# A nanobody against serine acetyltransferase

The target is a serine acetyltransferase from the Terrabacteria group, possibly a single domain of it.

Target sequence: MKLFGAEIPTSVPVGEGFELAHGGFGVVVHSKSQIGKRVKIYPGVTLGRADIYRPASESRFEGIVIEDDVILAPGAKVLCKEGVLMVRRGTVVGANAVLLESTGENEIWAGMPARCVGKRE

Starting nanobody, numbered sequentially along the chain: DVQLQASGGGSVQAGGSLRLSCVASQNLSQFFTLGWYRQVPGSQRERVALIVNDNIEYAGSVEGRFTISRDNAKNSIYLQMNNLKPEDSAVYYCRAYKATEYWGQGTQVTVSS

Modelled complex:
């Protein structure tokens, strides 16, 4: 039985082929996000501010971009403190990883805080 | 390549108004964010107004006085600045973001008391 669904604001652009695995249970996406083509998001993923201790009026957060072919594994947290955090095309953010900075293309990131641990083939 | 042309700056007395314009060489719909920033010599460039998706945000110091808008048919973004104060004096830059930042050349705003 599913008790909660995904929270993806209608204002968030979503590319063709976007997949919300398992109905996106527990997924929360900030309204200042953009989701590219063929992105796959697993349950428990968060796209949000890292500076939640600040009121929104004082935040330097500008957005989160999830580029084409990115995979956000279960429980991954993409948290941006300021400016725009880019998860570049083809990158995988590992299960329960806490990503606090932009990635390169086709990388594999894991850990808390997340680090690049390889390239995606 | 994307080019942004800013205009509309000038000198005005406190309490006055100015309207800044920024024309893009490409369709505005391709950009993730559109915004206005300002810089006083010796300081970092600071955000004044931002459009992200359907969200519009303003710096606290300008909220209620400044309005950002866009005209997709003219590939233009605007900043209507009302009730101007001397502390609003700065070079104003428009910015568009898509994977990387694109900046206008800047337009000077000078507000005298």
């Amino acid at each position: 039985m599913k008790l909660f669904g995904a929270e993806i604001p209608t204002s968030v652009p979503v590319g063709e082929g976007f997949e919300l695995a398992h109905g996106g249970f527990g997924v929360v996406v900030h309204s200042k996000s953009q989701i590219g083509k063929r992105v796959k998001i697993y349950p428990g993923v968060t796209l949000g501010r890292a500076d939640i201790y600040r009121p929104a009026s004082e935040s330097r957060f500008e957005g989160i971009v999830i580029e084409d072919d990115v995979i956000l594994a279960p429980g991954a947290k993409v948290l941006c403190k300021e400016g725009v955090l880019m998860v570049r095309r083809g990158t995988v953010v590992g299960a329960n990883a806490v990503l606090l900075e932009s990635t390169g293309e086709n990388e594999i990131w894991a850990g808390m805080p997340a680090r690049c641990v390889g390239k995606r083939e | 390549d994307v080019q942004l042309q800013a205009s509309g700056g000038g000198s005005v007395q406190a309490g006055g108004s100015l309207r800044l314009s920024c024309v893009a060489s490409q369709n505005l719909s391709q950009f993730f964010t559109l915004g206005w920033y300002r810089q006083v010599p010796g300081s970092q460039r600071e955000r004044v107004a931002l459009i992200v998706n359907d969200n519009i945000e303003y710096a606290g110091s300008v909220e209620g006085r400044f309005t950002i808008s866009r005209d997709n048919a003219k590939n233009s973004i605007y900043l209507q600045m009302n009730n101007l104060k001397p502390e609003d004096s700065a070079v104003y830059y428009c910015r568009a973001y898509k994977a990387t930042e694109y900046w206008g050349q800047g337009t000077q705003v000078t507000v005298s008391s």

All structures and changes in binding here are computed predictions, not measurements.

## Step 1: N53L/R95E

The N53L/R95E variant looks like a far worse binder than the parent sequence, with no reliable pose predicted. In the parent, N53 (CDR2) hydrogen-bonds to the target backbone at S31 and S33, and R95 (CDR3) forms a salt bridge with target E62. Leucine's side chain cannot hydrogen-bond, and glutamate would repel E62, so either could be responsible.

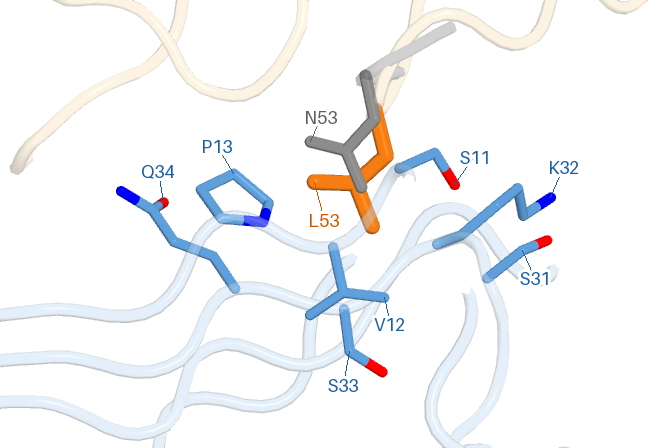
N53L overlaid on the parent pose near target S11, P13, S31 and S33, with the old side chain gray, the new one orange and target residues blue. In every panel, a dashed line is a polar contact in that particular model; the description keeps to bonds found in a majority of the models.

## Step 2: F32W/R95N

Against the parent, F32W/R95N is predicted to bind far more weakly, and its placement is uncertain. The binder's F32 (CDR1) normally nestles among target K32, S33, Q34, G63, V65 and V84. Tryptophan may be too bulky there, while asparagine at 95 removes the charge facing target E62.

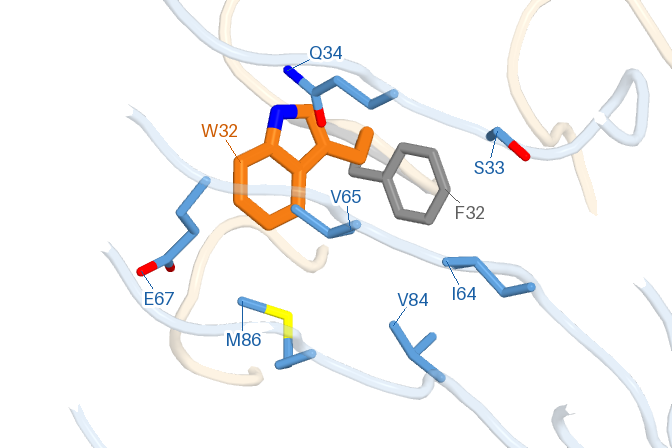
F32W overlaid on the parent pose near target Q34, V65 and V84.

## Step 3: R95K/A99R

With R95K/A99R, predicted binding gets better. K95 preserves the salt bridge to target E62. In CDR3, A99 only grazed target M86, whereas R99 lies against it and forms salt bridges with target E67 and E105. Its backbone also hydrogen-bonds to target R88, although the positive side chains sit close. The new charge pairs plausibly help, but K95 may contribute too. This variant becomes the parent.

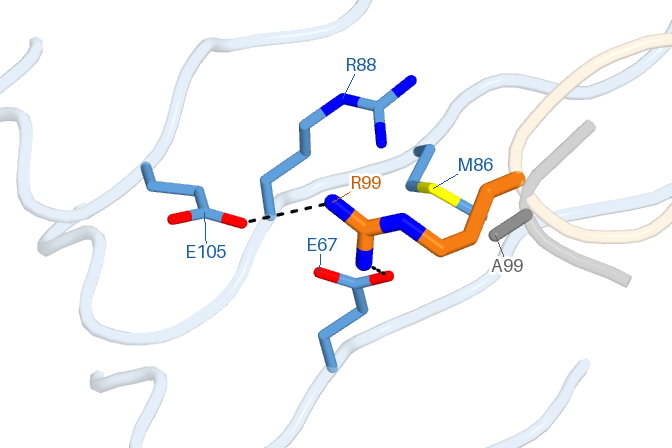
A99R with target E67, M86, R88 and E105.

## Step 4: Y97R

Y97R sharply decreases the binder's predicted affinity. Y97 (CDR3) rests on target V84 and M86, but arginine retains only V84. The binder's F32 loses contact with target S33 and G63, and its E101 approaches the like-charged target E62. A long, charged residue seems to suit this nonpolar patch poorly.

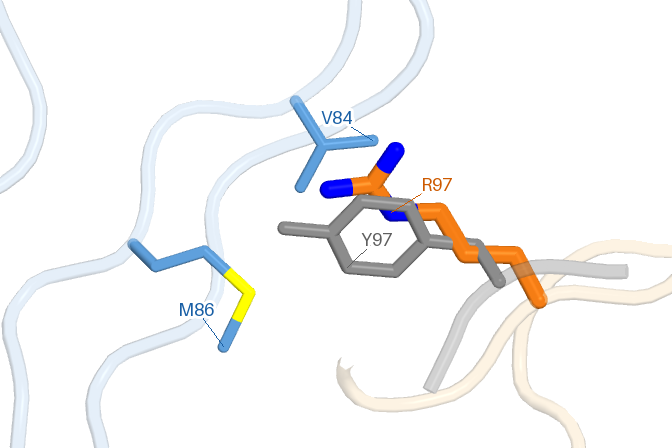
Y97R with target V84 and M86.

## Step 5: Y97V

The Y97V variant is predicted to bind the target better. Valine only brushes target V84 and M86, where tyrosine made fuller contact, while framework Y37 now settles against target E62. Perhaps a compact side chain lets the surrounding interface seat better. V97 is carried forward.

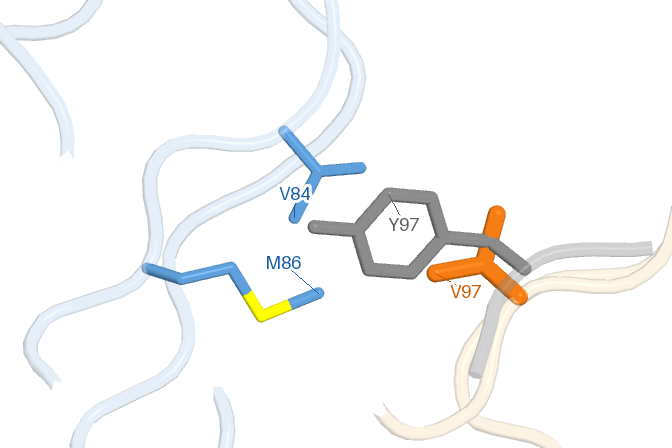
Y97V with target V84 and M86.

## Step 6: N55Q/V97R

N55Q/V97R should, by prediction, bind much less tightly than the parent. Q55 (CDR2) gains a hydrogen bond to target S31, which N55 only skimmed. R97 leans on target V84, but the binder's F32 loses target K32, S33 and V84, and binder E101 again nears target E62. The resemblance to step 4 suggests that arginine is the problem.

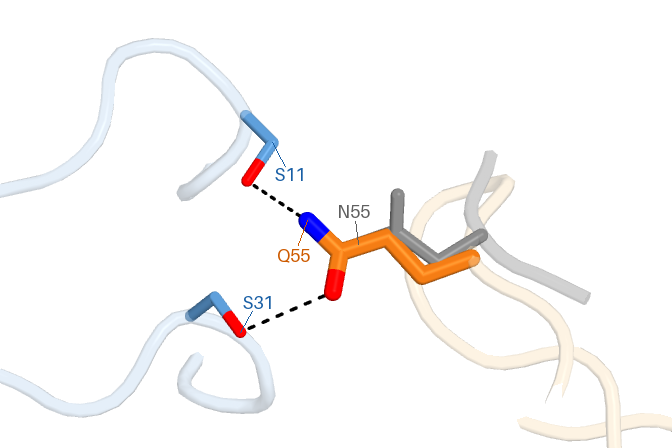
N55Q with target S11 and S31.

## Step 7: F32Y

The F32Y variant looks like a worse binder in the prediction. Tyrosine hydrogen-bonds to target E67 and, through its backbone, to Q34, but gives up phenylalanine's contacts with target K32, S33, G63, I64 and V84. The binder's R99 also loses its salt bridge to E67. The added hydroxyl may draw the ring out of place and compete with R99.

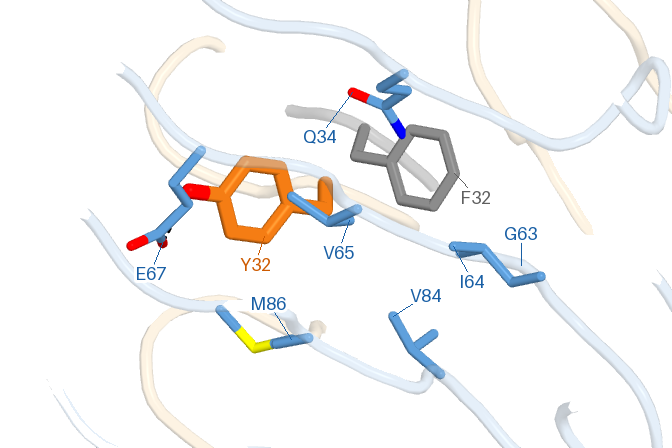
F32Y with target Q34, V65, E67 and M86.

## Step 8: K95R/T100N

Relative to the parent, K95R/T100N is predicted to be weaker. Both lysine and arginine pair with target E62, and neither residue at 100 (CDR3) touches the target consistently. Framework Y37 no longer presses against E62, hinting that lysine leaves it more room, though an effect of T100N cannot be excluded.

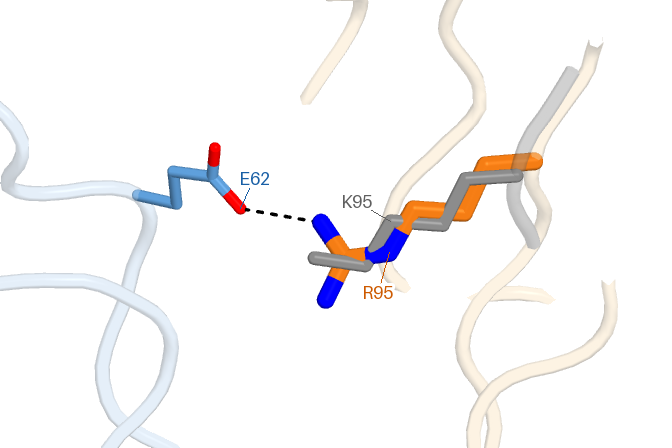
K95R with target E62.

## Step 9: N53G

For N53G, predicted binding gets much worse, and no dependable pose emerges. Glycine removes the side chain that touches target P13 and can hydrogen-bond to the target backbone at S31 and S33. It may also loosen CDR2. Because this replacement stands alone, it shows how much the modelled interface relies on N53.

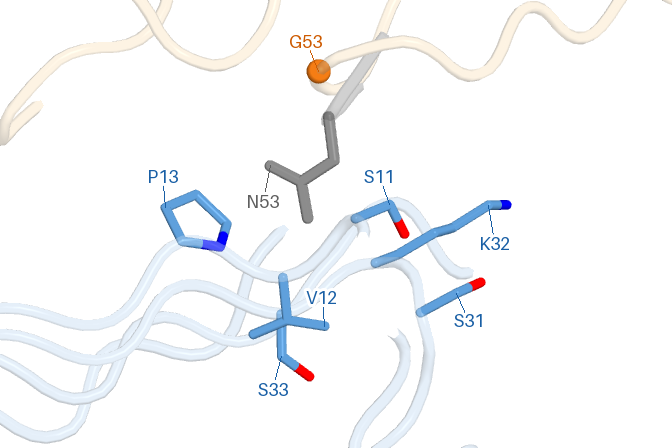
N53G overlaid on the parent pose near target P13, S31 and S33.

## Step 10: F32G

F32G greatly lowers the binder's computed affinity and leaves its position unresolved. Without the ring, nothing at this position can cover target G63, I64, V65 and V84 or reach the K32–Q34 stretch. The binder's F32 appears to be a hydrophobic anchor.

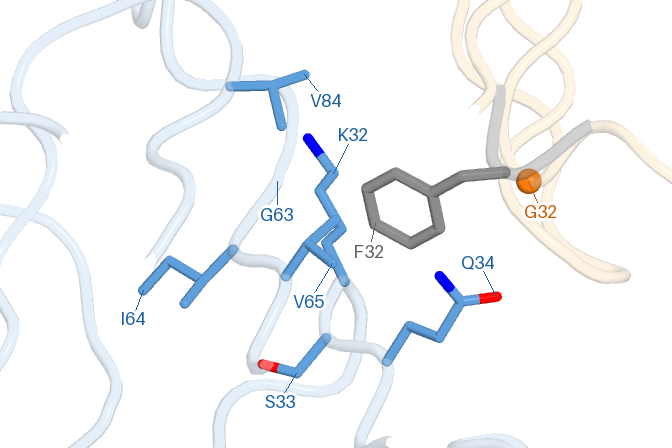
F32G overlaid on the parent pose near target Q34, I64, V65 and V84.

## Step 11: T33S/E57D

The T33S/E57D variant is expected to bind the target better. The binder's T33 (CDR1) made only glancing contact with target E62, and serine makes no steady contact. D57 (CDR2) keeps the salt bridge to target K32 with a shorter side chain.

Nearby, binder N55 now hydrogen-bonds to target S31 and rests against K32, while framework R47 is no longer close to that lysine's like charge. This rearrangement may explain the gain, but neither replacement can be credited separately. Both enter the parent sequence.

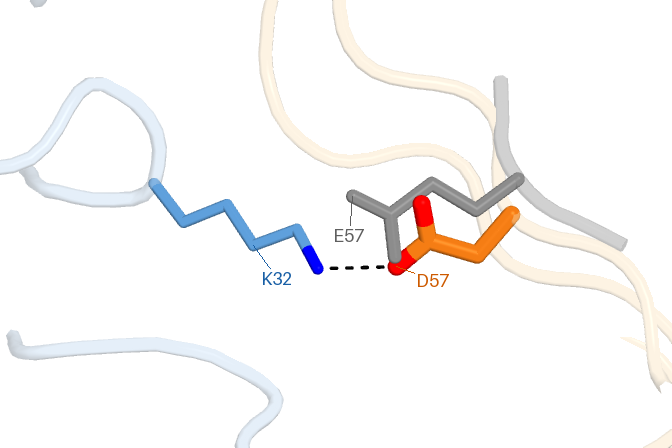
E57D with target K32.

## Step 12: F32V/N53D

F32V/N53D is expected to bind far less tightly than the parent, and no trustworthy pose is found. Valine is probably too short to span the ring's site around target Q34 and V65. Aspartate resembles N53 in shape but lacks the amide that can donate hydrogen bonds to the target backbone.

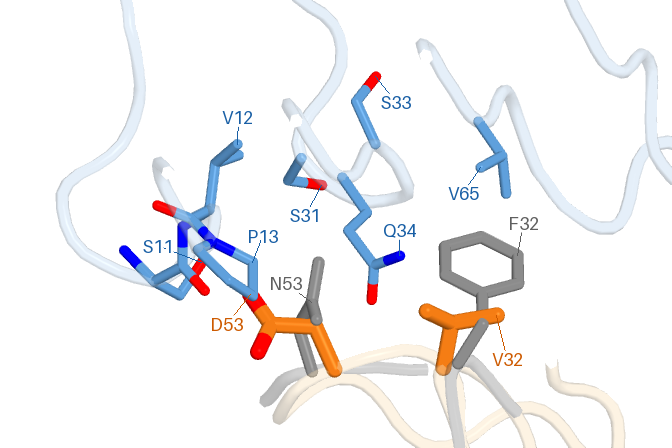
F32V/N53D overlaid on the parent pose near target S31, S33, Q34 and V65.

## Step 13: F32L

In the model, F32L looks like a much poorer binder than the parent. Leucine still touches target Q34 and V65 and adds a backbone hydrogen bond to Q34, but it loses target K32, S33, G63 and V84. Binder N53 also slips off target S11. Hydrophobicity alone seems insufficient without the broad, flat ring.

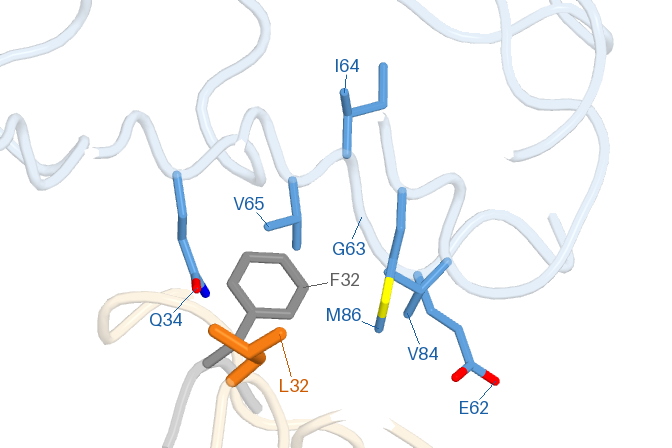
F32L with target Q34, G63, V65 and V84.

## Step 14: N53M/N55G

Compared with the parent, N53M/N55G is far weaker by prediction, with no well-defined pose. Both asparagines hydrogen-bond to target S31, and N53 also bonds to the backbone of target S33. Methionine and glycine offer no equivalent amide, so this polar network is probably lost.

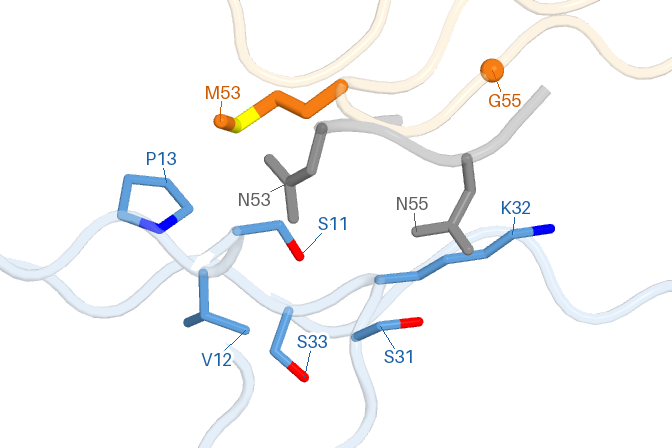
N53M/N55G overlaid on the parent pose near target S31, K32 and S33.

## Step 15: D57E/R99A

When D57E and R99A are combined, predicted binding gets much worse. E57 still pairs with target K32, but framework R47 again lies near that lysine's charge. A99 keeps the backbone hydrogen bond to target R88 while forfeiting the salt bridges to target E67 and E105. Both reversions could contribute.

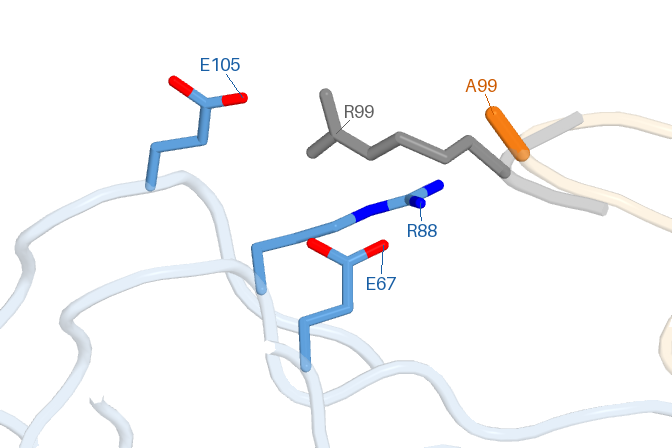
R99A with target E67, R88 and E105.

## Step 16: F32Y/D54F

F32Y/D54F markedly reduces the binder's predicted affinity. Tyrosine again shifts toward target M86 and away from G63 and V84. D54 (CDR2) touched target S11, whereas phenylalanine finds no stable partner, and binder N55 loses a hydrogen bond to target S31. The drop is larger than in step 7, so D54F may add harm, although the parents differ.

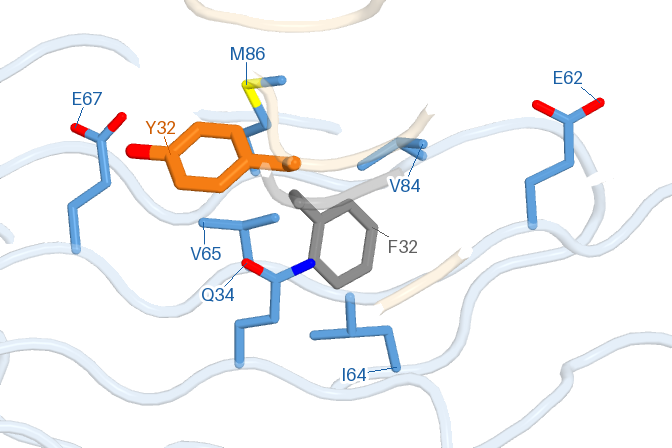
F32Y with target Q34, V65, V84 and M86.

## Step 17: N53Y

The N53Y variant is predicted to bind far worse and cannot be placed reliably. Tyrosine can hydrogen-bond, but its hydroxyl sits at the end of a large ring. It probably cannot fit beside target S11 and P13 and meet the target backbone as asparagine does.

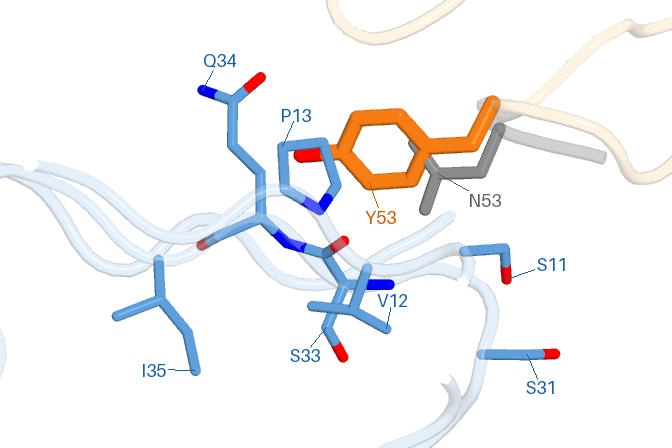
N53Y overlaid on the parent pose near target S11, P13, S31 and S33.

## Step 18: V97R/R99A

V97R/R99A should bind much less tightly than the parent, according to the prediction. R97 contacts target V84 without replacing R99's salt bridges to target E67 and E105, and A99 merely grazes target M86. Framework R47 also loses its salt bridge to target E62. The net charge is unchanged, which suggests that the placement of a charge matters.

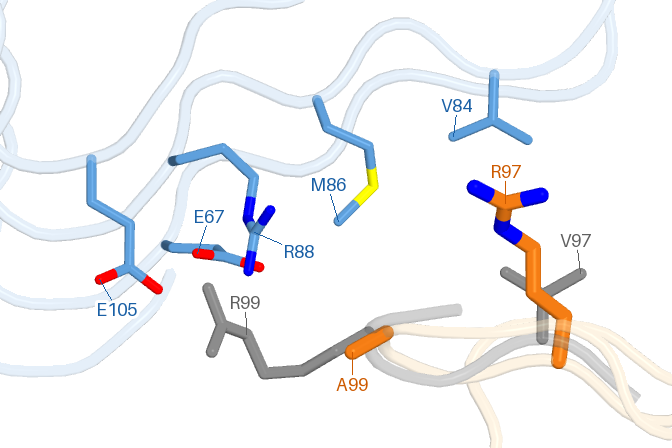
V97R/R99A with target E67, V84, M86 and E105.

## What this target wants from a binder

The best design comes from step 11 and carries T33S/E57D/R95K/Y97V/A99R. It is predicted to bind far better than the starting nanobody, with a confidently modelled interface.

Final sequence: DVQLQASGGGSVQAGGSLRLSCVASQNLSQFFSLGWYRQVPGSQRERVALIVNDNIDYAGSVEGRFTISRDNAKNSIYLQMNNLKPEDSAVYYCKAVKRTEYWGQGTQVTVSS

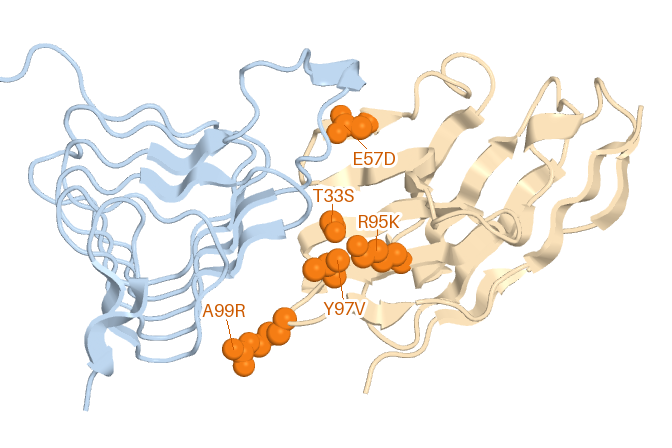
The whole final complex, with the target pale blue, the binder pale orange and the side chains that differ from the start as orange spheres.

The predictions favor phenylalanine at binder position 32, covering the surface around target Q34, V65 and V84. They also favor a small amide at 53 to meet the target backbone at S31 and S33, with N55 bonding to S31 alongside it.

Around these anchors, the favored charges complement the target: K95 and framework R47 face E62, R99 reaches E67 and E105, and D57 pairs with target K32. Framework Y37 and CDR2 L50 further enclose E62. The evidence for K95, R99, D57 and the binder's S33 comes only from paired replacements. At 97, compact, nonpolar valine fares best.

The predictions argue against replacing the binder's F32 or N53, putting arginine at 97, or removing the positive charge at 95 or 99. They also disfavor variants that gain a hydrogen bond while unseating the phenylalanine ring.